Interviewer: A proline juts from a loop at the binding site of our target, an archaeal PRC-barrel domain-containing protein.

The target sequence is: MVKRLTNLTGIEIYTEDGCRVGELEDIVIDPENGKILGILIPKPSKKFLKRTNLDTESKIMLPYAAIKSIGDIVLVKNVVLGVKS

The starting minibinder, 66 residues long, is: QNYVYVRNLIVVIRPDDGLEIEILRENGDVLATFRQVGDVQQSSLPTDPADRREFDAIVARARAAQ

Predicted starting complex, target first:
Amino acid sequence: MVKRLTNLTGIEIYTEDGCRVGELEDIVIDPENGKILGILIPKPSKKFLKRTNLDTESKIMLPYAAIKSIGDIVLVKNVVLGVKS
Amino acid sequence: QNYVYVRNLIVVIRPDDGLEIEILRENGDVLATFRQVGDVQQSSLPTDPADRREFDAIVARARAAQ
């Protein structure tokens, strides 16, 4: 199904094990090399930030390699951004 | 600043089996396609010199808006 970016903005993002990450704001590309770099999340959840050892209140970019699937929600792999143990 | 945010481009997006992003020229025709399935890049950038110049101009305008 063909979609515009505005149809994708606000889609919820969860890790495979059910931790809410945030919502999709935008997609980032490298136009010179034809690459999709990742997705922007304007306000990642505190729970996600804590478990990934990120110390920011700013938006983050999830690298495209972290994405497992995109459908009614975005699923991301558990292992991409280092996890507190 | 080497990145471009898709919100600054005219695009069509297909979230089927990964993401496919078509970059459009002003008249709605497809100028470039960005697609990545796993580790494999399947993107199609313009090869015609005039089309490549148009693509570069679209990119430069998008980058300036960031």

How do they meet?

Designer: All the structures and outcomes here are computed, and none has been measured. That proline, target Pro31, touches binder Val4, Phe34, Phe55 and Val59. Binder Val4 and Val6 pair their backbones with target Ile29 and Ile27, while binder Arg7 forms salt bridges with target Glu25 and Asp26. Elsewhere, binder Ile13 meets target Leu5 and Leu8, and binder Leu19 meets target Tyr64 and Ile70.

Interviewer: With that as the working design, what does Val4Tyr/Ile23Asn do?

Designer: It is predicted to bind far worse. No reliable bound arrangement emerges, so the new contacts are unknown. Tyrosine may crowd target Pro31, or asparagine may disturb the binder's second strand, where Ile23 only grazes target Ile29.

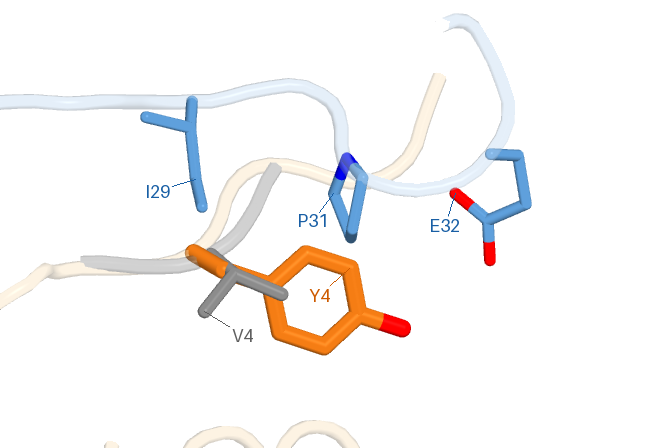
Val4Tyr beside target Ile29, Pro31 and Glu32, with the old side chain gray, the new one orange and target residues blue. Each close-up shows one of several predicted models, with close polar atoms joined by dashes; the text counts only contacts that most of the models share.

Interviewer: What about Val6Ala/Arg7Glu?

Designer: The calculation disfavors it. In this binder loop, alanine keeps valine's backbone hydrogen bonds and its contact with target Ile27. Glutamate loses the salt bridges to target Glu25 and Asp26 and puts negative charge beside the latter. Repulsion is a plausible cause, though the smaller alanine may contribute.

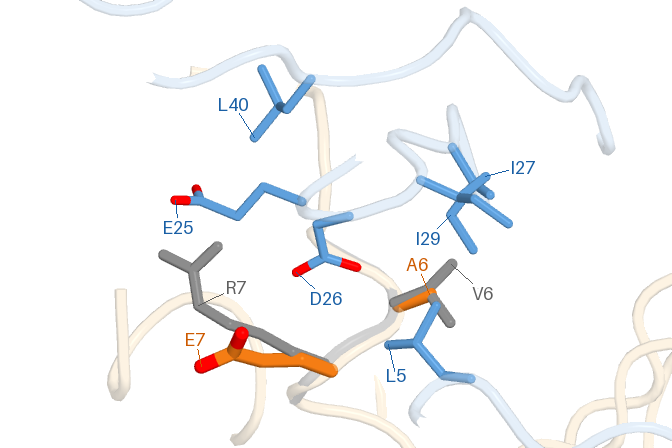
Val6Ala/Arg7Glu near target Glu25, Asp26 and Ile27.

Interviewer: And Arg7Leu/Phe34Trp?

Designer: This mutant is computed to be strongly unfavorable. Leucine touches target Thr6 and Asp26 but cannot form salt bridges. Tryptophan, on the binder's third strand, meets the same target residues as phenylalanine, while binder Ser43 loses its hydrogen bond to target Gly34. Lost charge pairing and added bulk could both matter.

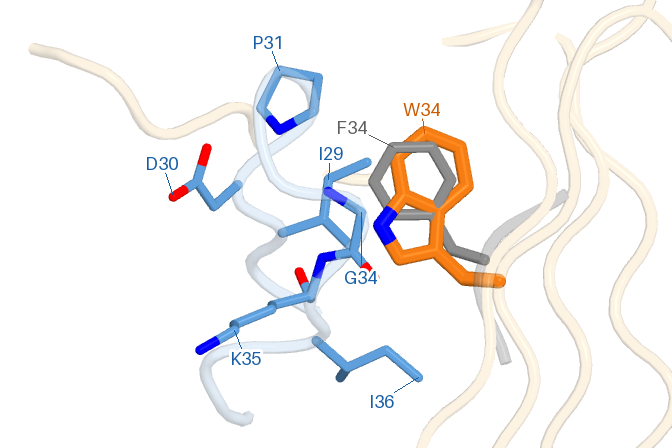
Phe34Trp among target Ile29, Pro31, Gly34 and Ile36.

Interviewer: How does Ile21Val/Gln36Ala fare?

Designer: Predicted binding is about the same, so the working design stays. On the second strand, the shorter valine loses target Ile27 and only brushes Ile36, though binder Ile13 now reaches target Ile27, perhaps compensating. On the third strand, alanine still rests against target Tyr64 and adds a hydrogen bond to it through the binder backbone.

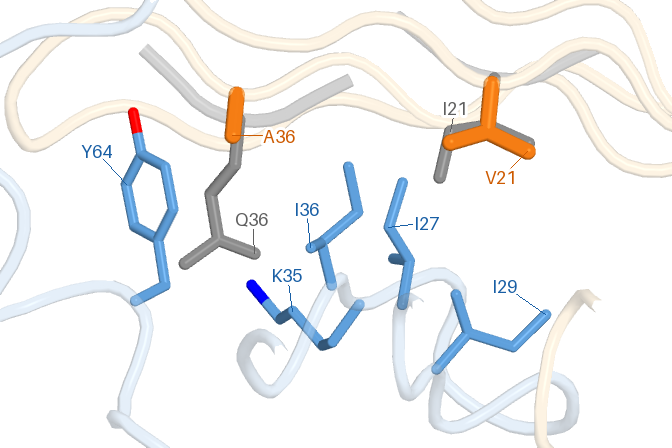
Ile21Val/Gln36Ala with target Ile27, Ile36 and Tyr64.

Interviewer: What happens with Leu19Ile/Leu45Phe?

Designer: It is computed to be roughly neutral. Both changes lie in loops. Isoleucine keeps target Tyr64 and Ile70 and gains Ile36, but loses a backbone hydrogen bond to Tyr64. Phenylalanine lies against target Gly34 just as leucine does, so its larger ring finds no new partner.

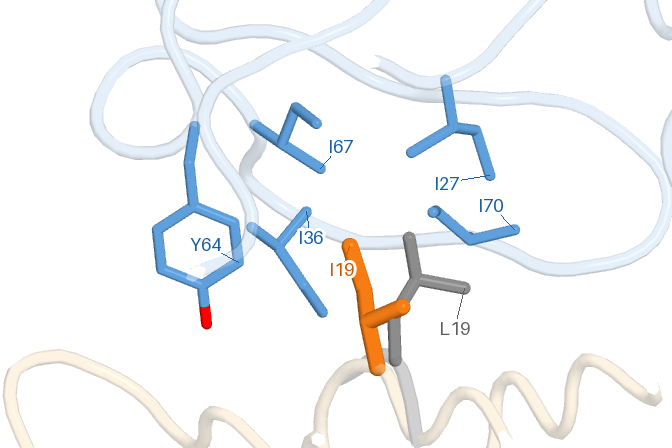
Leu19Ile near target Ile36, Tyr64 and Ile70.

Interviewer: And Tyr3Pro/Arg14His?

Designer: The calculation finds little difference. Proline, in the binder's opening loop, retains target Val28 and adds Leu37, suggesting that this nonpolar surface does not require an aromatic ring. On the first strand, histidine takes over arginine's contact with target Val2.

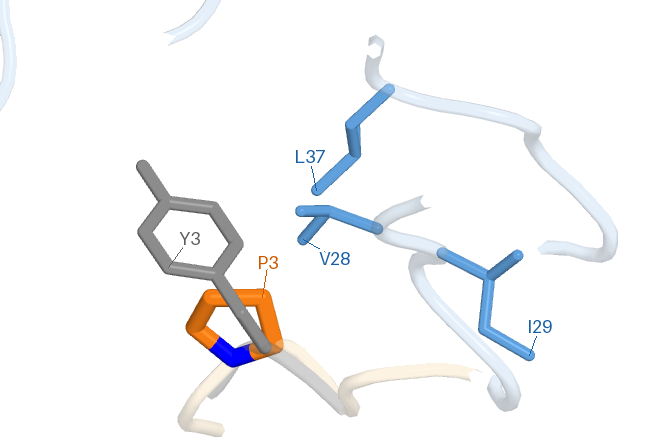
Tyr3Pro beside target Val28 and Leu37.

Interviewer: What about Arg14His/Gln42Glu?

Designer: That pair is predicted to bind worse. Histidine again touches target Val2. Glutamate skims target Gly34, where glutamine has no lasting contact, while binder Ser43 and Leu45 lose their hold on that glycine. The new charge may unsettle this binder loop.

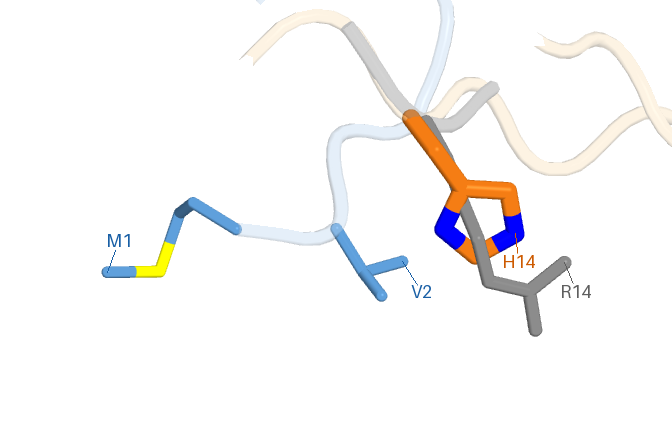
Arg14His with target Met1 and Val2.

Interviewer: How does Tyr5His/Phe34Gln compare?

Designer: It is disfavored by the calculation. Histidine preserves tyrosine's contacts with target Val28 and Leu40. Glutamine gains a hydrogen bond to the backbone of target Pro31 but gives up phenylalanine's contacts with Ile29, Lys35 and Ile36. A polar bond seems a poor exchange for that nonpolar coverage, although neither change is isolated.

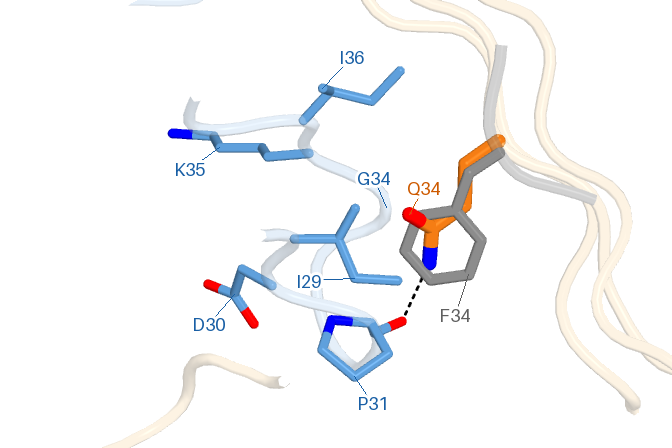
Phe34Gln facing target Ile29, Pro31, Gly34 and Ile36.

Interviewer: What does Asn2Thr/Ile13Val do?

Designer: Predicted binding is essentially unchanged. Either residue at binder position 2 only grazes target Pro31 and Glu32. On the first strand, valine keeps the backbone pairing with target Lys3, still covers Leu5 and Leu8, and also touches Ile27. A smaller branched side chain apparently suffices.

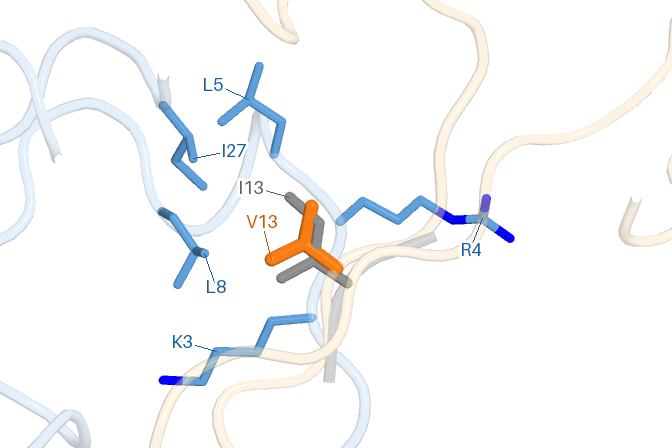
Ile13Val among target Lys3, Leu5, Leu8 and Ile27.

Interviewer: And Val4Phe/Leu9Ile?

Designer: The mutant is computed to be unfavorable. Phenylalanine keeps valine's contacts and adds packing against target Ile29, while binder position 9 loses its faint touch there. The salt bridge from binder Arg63 to target Glu32 also disappears. Both aromatic replacements at binder position 4 accompany poorer predictions, suggesting limited room, but each comes with another change.

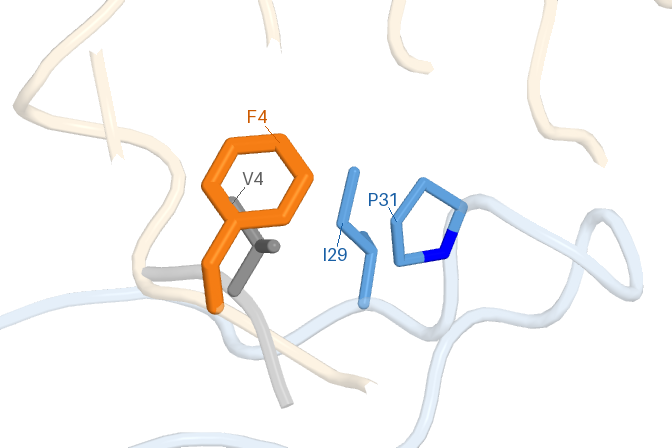
Val4Phe against target Ile29 and Pro31.

Interviewer: What about Tyr5Phe/Phe34Leu?

Designer: It is predicted to bind about as well as the working design, still the starting sequence. Binder position 5 covers target Val28 and Leu40 without its hydroxyl. Leucine lets go of target Pro31 and Lys35 but, unlike glutamine, holds Ile29 and Ile36, which may be the more important partners.

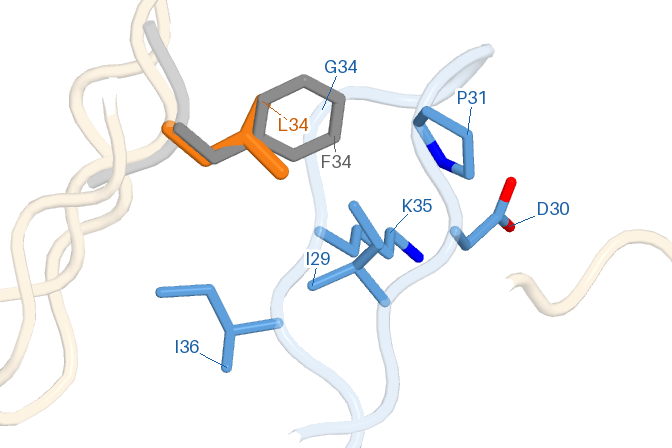
Phe34Leu near target Ile29, Gly34 and Ile36.

Interviewer: How does Val12Asn/Arg14His fare?

Designer: It is predicted to bind better and becomes the working design. On the first strand, asparagine touches target Val2 as valine does, while histidine has no persistent contact in this model. These contacts do not explain the gain. Arg14His brings no improvement in its earlier pairings, which points toward Val12Asn or the combination.

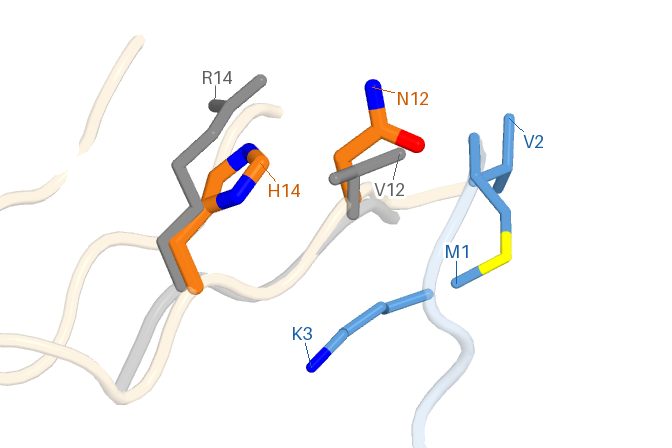
Val12Asn/Arg14His beside target Met1, Val2 and Lys3.

Interviewer: What happens with Gln36Ala/Arg63Leu?

Designer: The calculation favors it, and both changes carry forward. Alanine keeps target Tyr64 but drops the packing and hydrogen bond that glutamine makes with target Ile36 in the working design. Binder Gln41 bonds to that backbone instead. On the binder's helix, leucine gives up the salt bridge to target Glu32, so that bridge appears dispensable. Gln36Ala also occurs in a neutral mutant, and neither change can take sole credit.

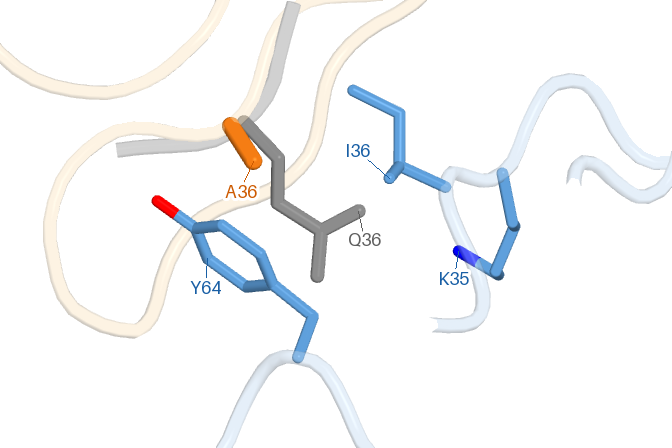
Gln36Ala with target Lys35, Ile36 and Tyr64.

Interviewer: And Gly38Tyr/Ser43Asn?

Designer: It is strongly disfavored by the calculation, which yields no trustworthy placement of the binder. Beforehand, binder Gly38 lightly touches target Tyr64, and binder Ser43 sits against target Gly34. Larger residues may not fit this loop, and glycine allows backbone shapes that tyrosine resists.

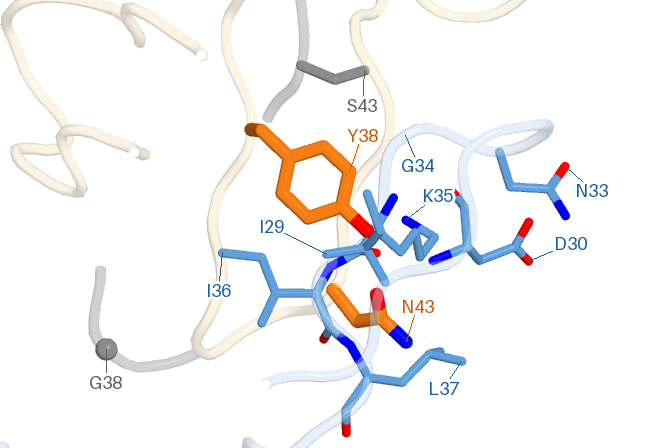
Gly38Tyr/Ser43Asn laid onto the earlier design's pose, near target Asn33, Gly34, Lys35 and Ile36.

Interviewer: What does Phe34Tyr/Ala36Leu do?

Designer: It is computed to be about neutral and is not kept. Tyrosine preserves phenylalanine's contacts and adds a hydrogen bond to the backbone of target Pro31. Leucine still touches target Tyr64 but lacks alanine's backbone hydrogen bond to it. The effects may cancel, or both may be small.

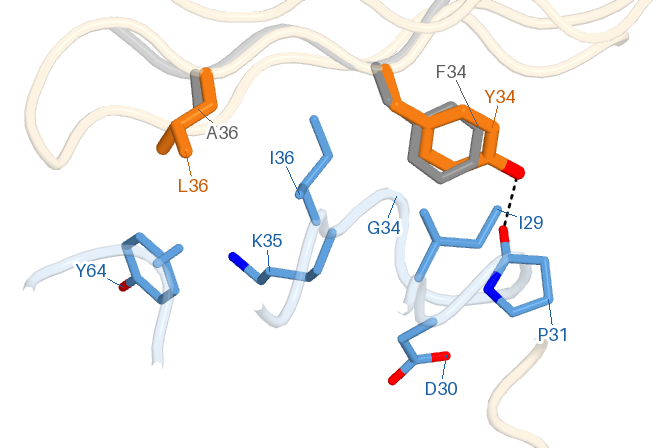
Phe34Tyr/Ala36Leu among target Ile29, Pro31, Ile36 and Tyr64.

Interviewer: How about Val40Arg/Gln41Arg?

Designer: This mutant is computed to be favorable and becomes the working design. Neither loop arginine makes a lasting target contact, so glutamine's contacts with target Lys35 and Ile36 are lost. However, binder Arg35 now pairs its backbone with target Gly34, and binder Leu19 gains a backbone hydrogen bond to target Tyr64. The benefit may be indirect, through better alignment of the third strand.

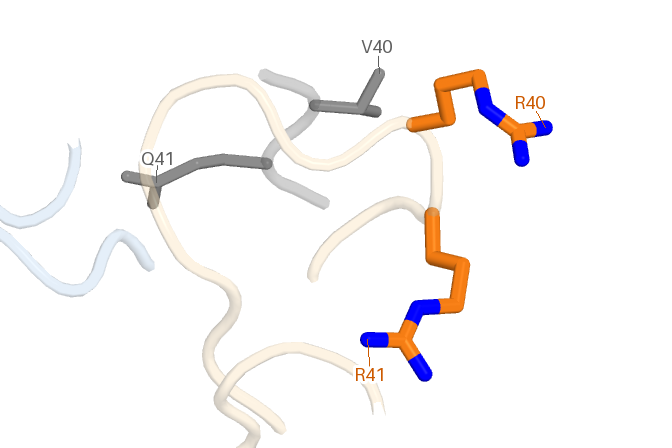
Val40Arg/Gln41Arg with the old binder laid onto the new pose and no target residue close enough to draw.

Interviewer: And Ile13Ser/Val59Ile?

Designer: It is predicted to bind far worse. Serine retains target Leu8 but loses Leu5 and the backbone pairing with Lys3. On the binder's helix, isoleucine meets target Pro31 just as valine does. Since valine is tolerated at binder position 13, the likelier cause is a small polar side chain facing the target's leucines.

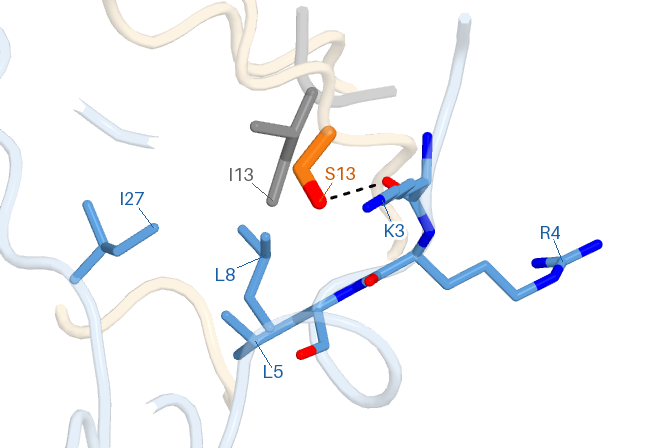
Ile13Ser near target Lys3, Leu5 and Leu8.

Interviewer: Which design comes out best overall?

Designer: The one carrying Val12Asn/Arg14His/Gln36Ala/Val40Arg/Gln41Arg/Arg63Leu. It is predicted to bind far better than the start, with a confidently modelled interface.

Its sequence is: QNYVYVRNLIVNIHPDDGLEIEILRENGDVLATFRAVGDRRQSSLPTDPADRREFDAIVARALAAQ

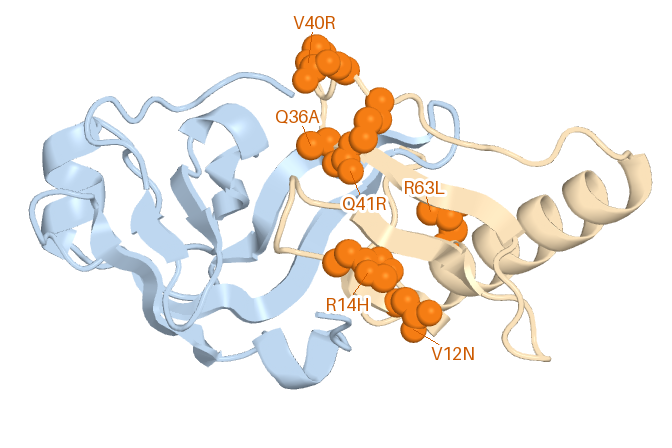
The whole final complex, with the target pale blue, the binder pale orange and side chains that differ from the start as orange spheres.

Interviewer: What does this target want from a binder?

Designer: The predictions favor backbone pairing supported by nonpolar side chains. Binder Val4, Val6 and Ile13 pair with target Ile29, Ile27 and Lys3, while binder Arg35 and Val37 run along target Gly34 to Ile36.

On the binder, they favor a compact residue at position 4, a positive charge at 7 facing target Glu25 and Asp26, and isoleucine or valine at 13. Binder position 34 accepts phenylalanine, leucine or tyrosine to cover target Ile29 and Ile36, and position 19 accepts leucine or isoleucine against target Tyr64 and Ile70.

Mutants are disfavored when they put aromatics at binder position 4, remove the charge at 7, place serine at 13 or glutamine or tryptophan at 34, or enlarge 38 and 43 together. Because the changes come in pairs, these preferences are inferences. The predicted gains all come from keeping the central contacts and varying the residues around them.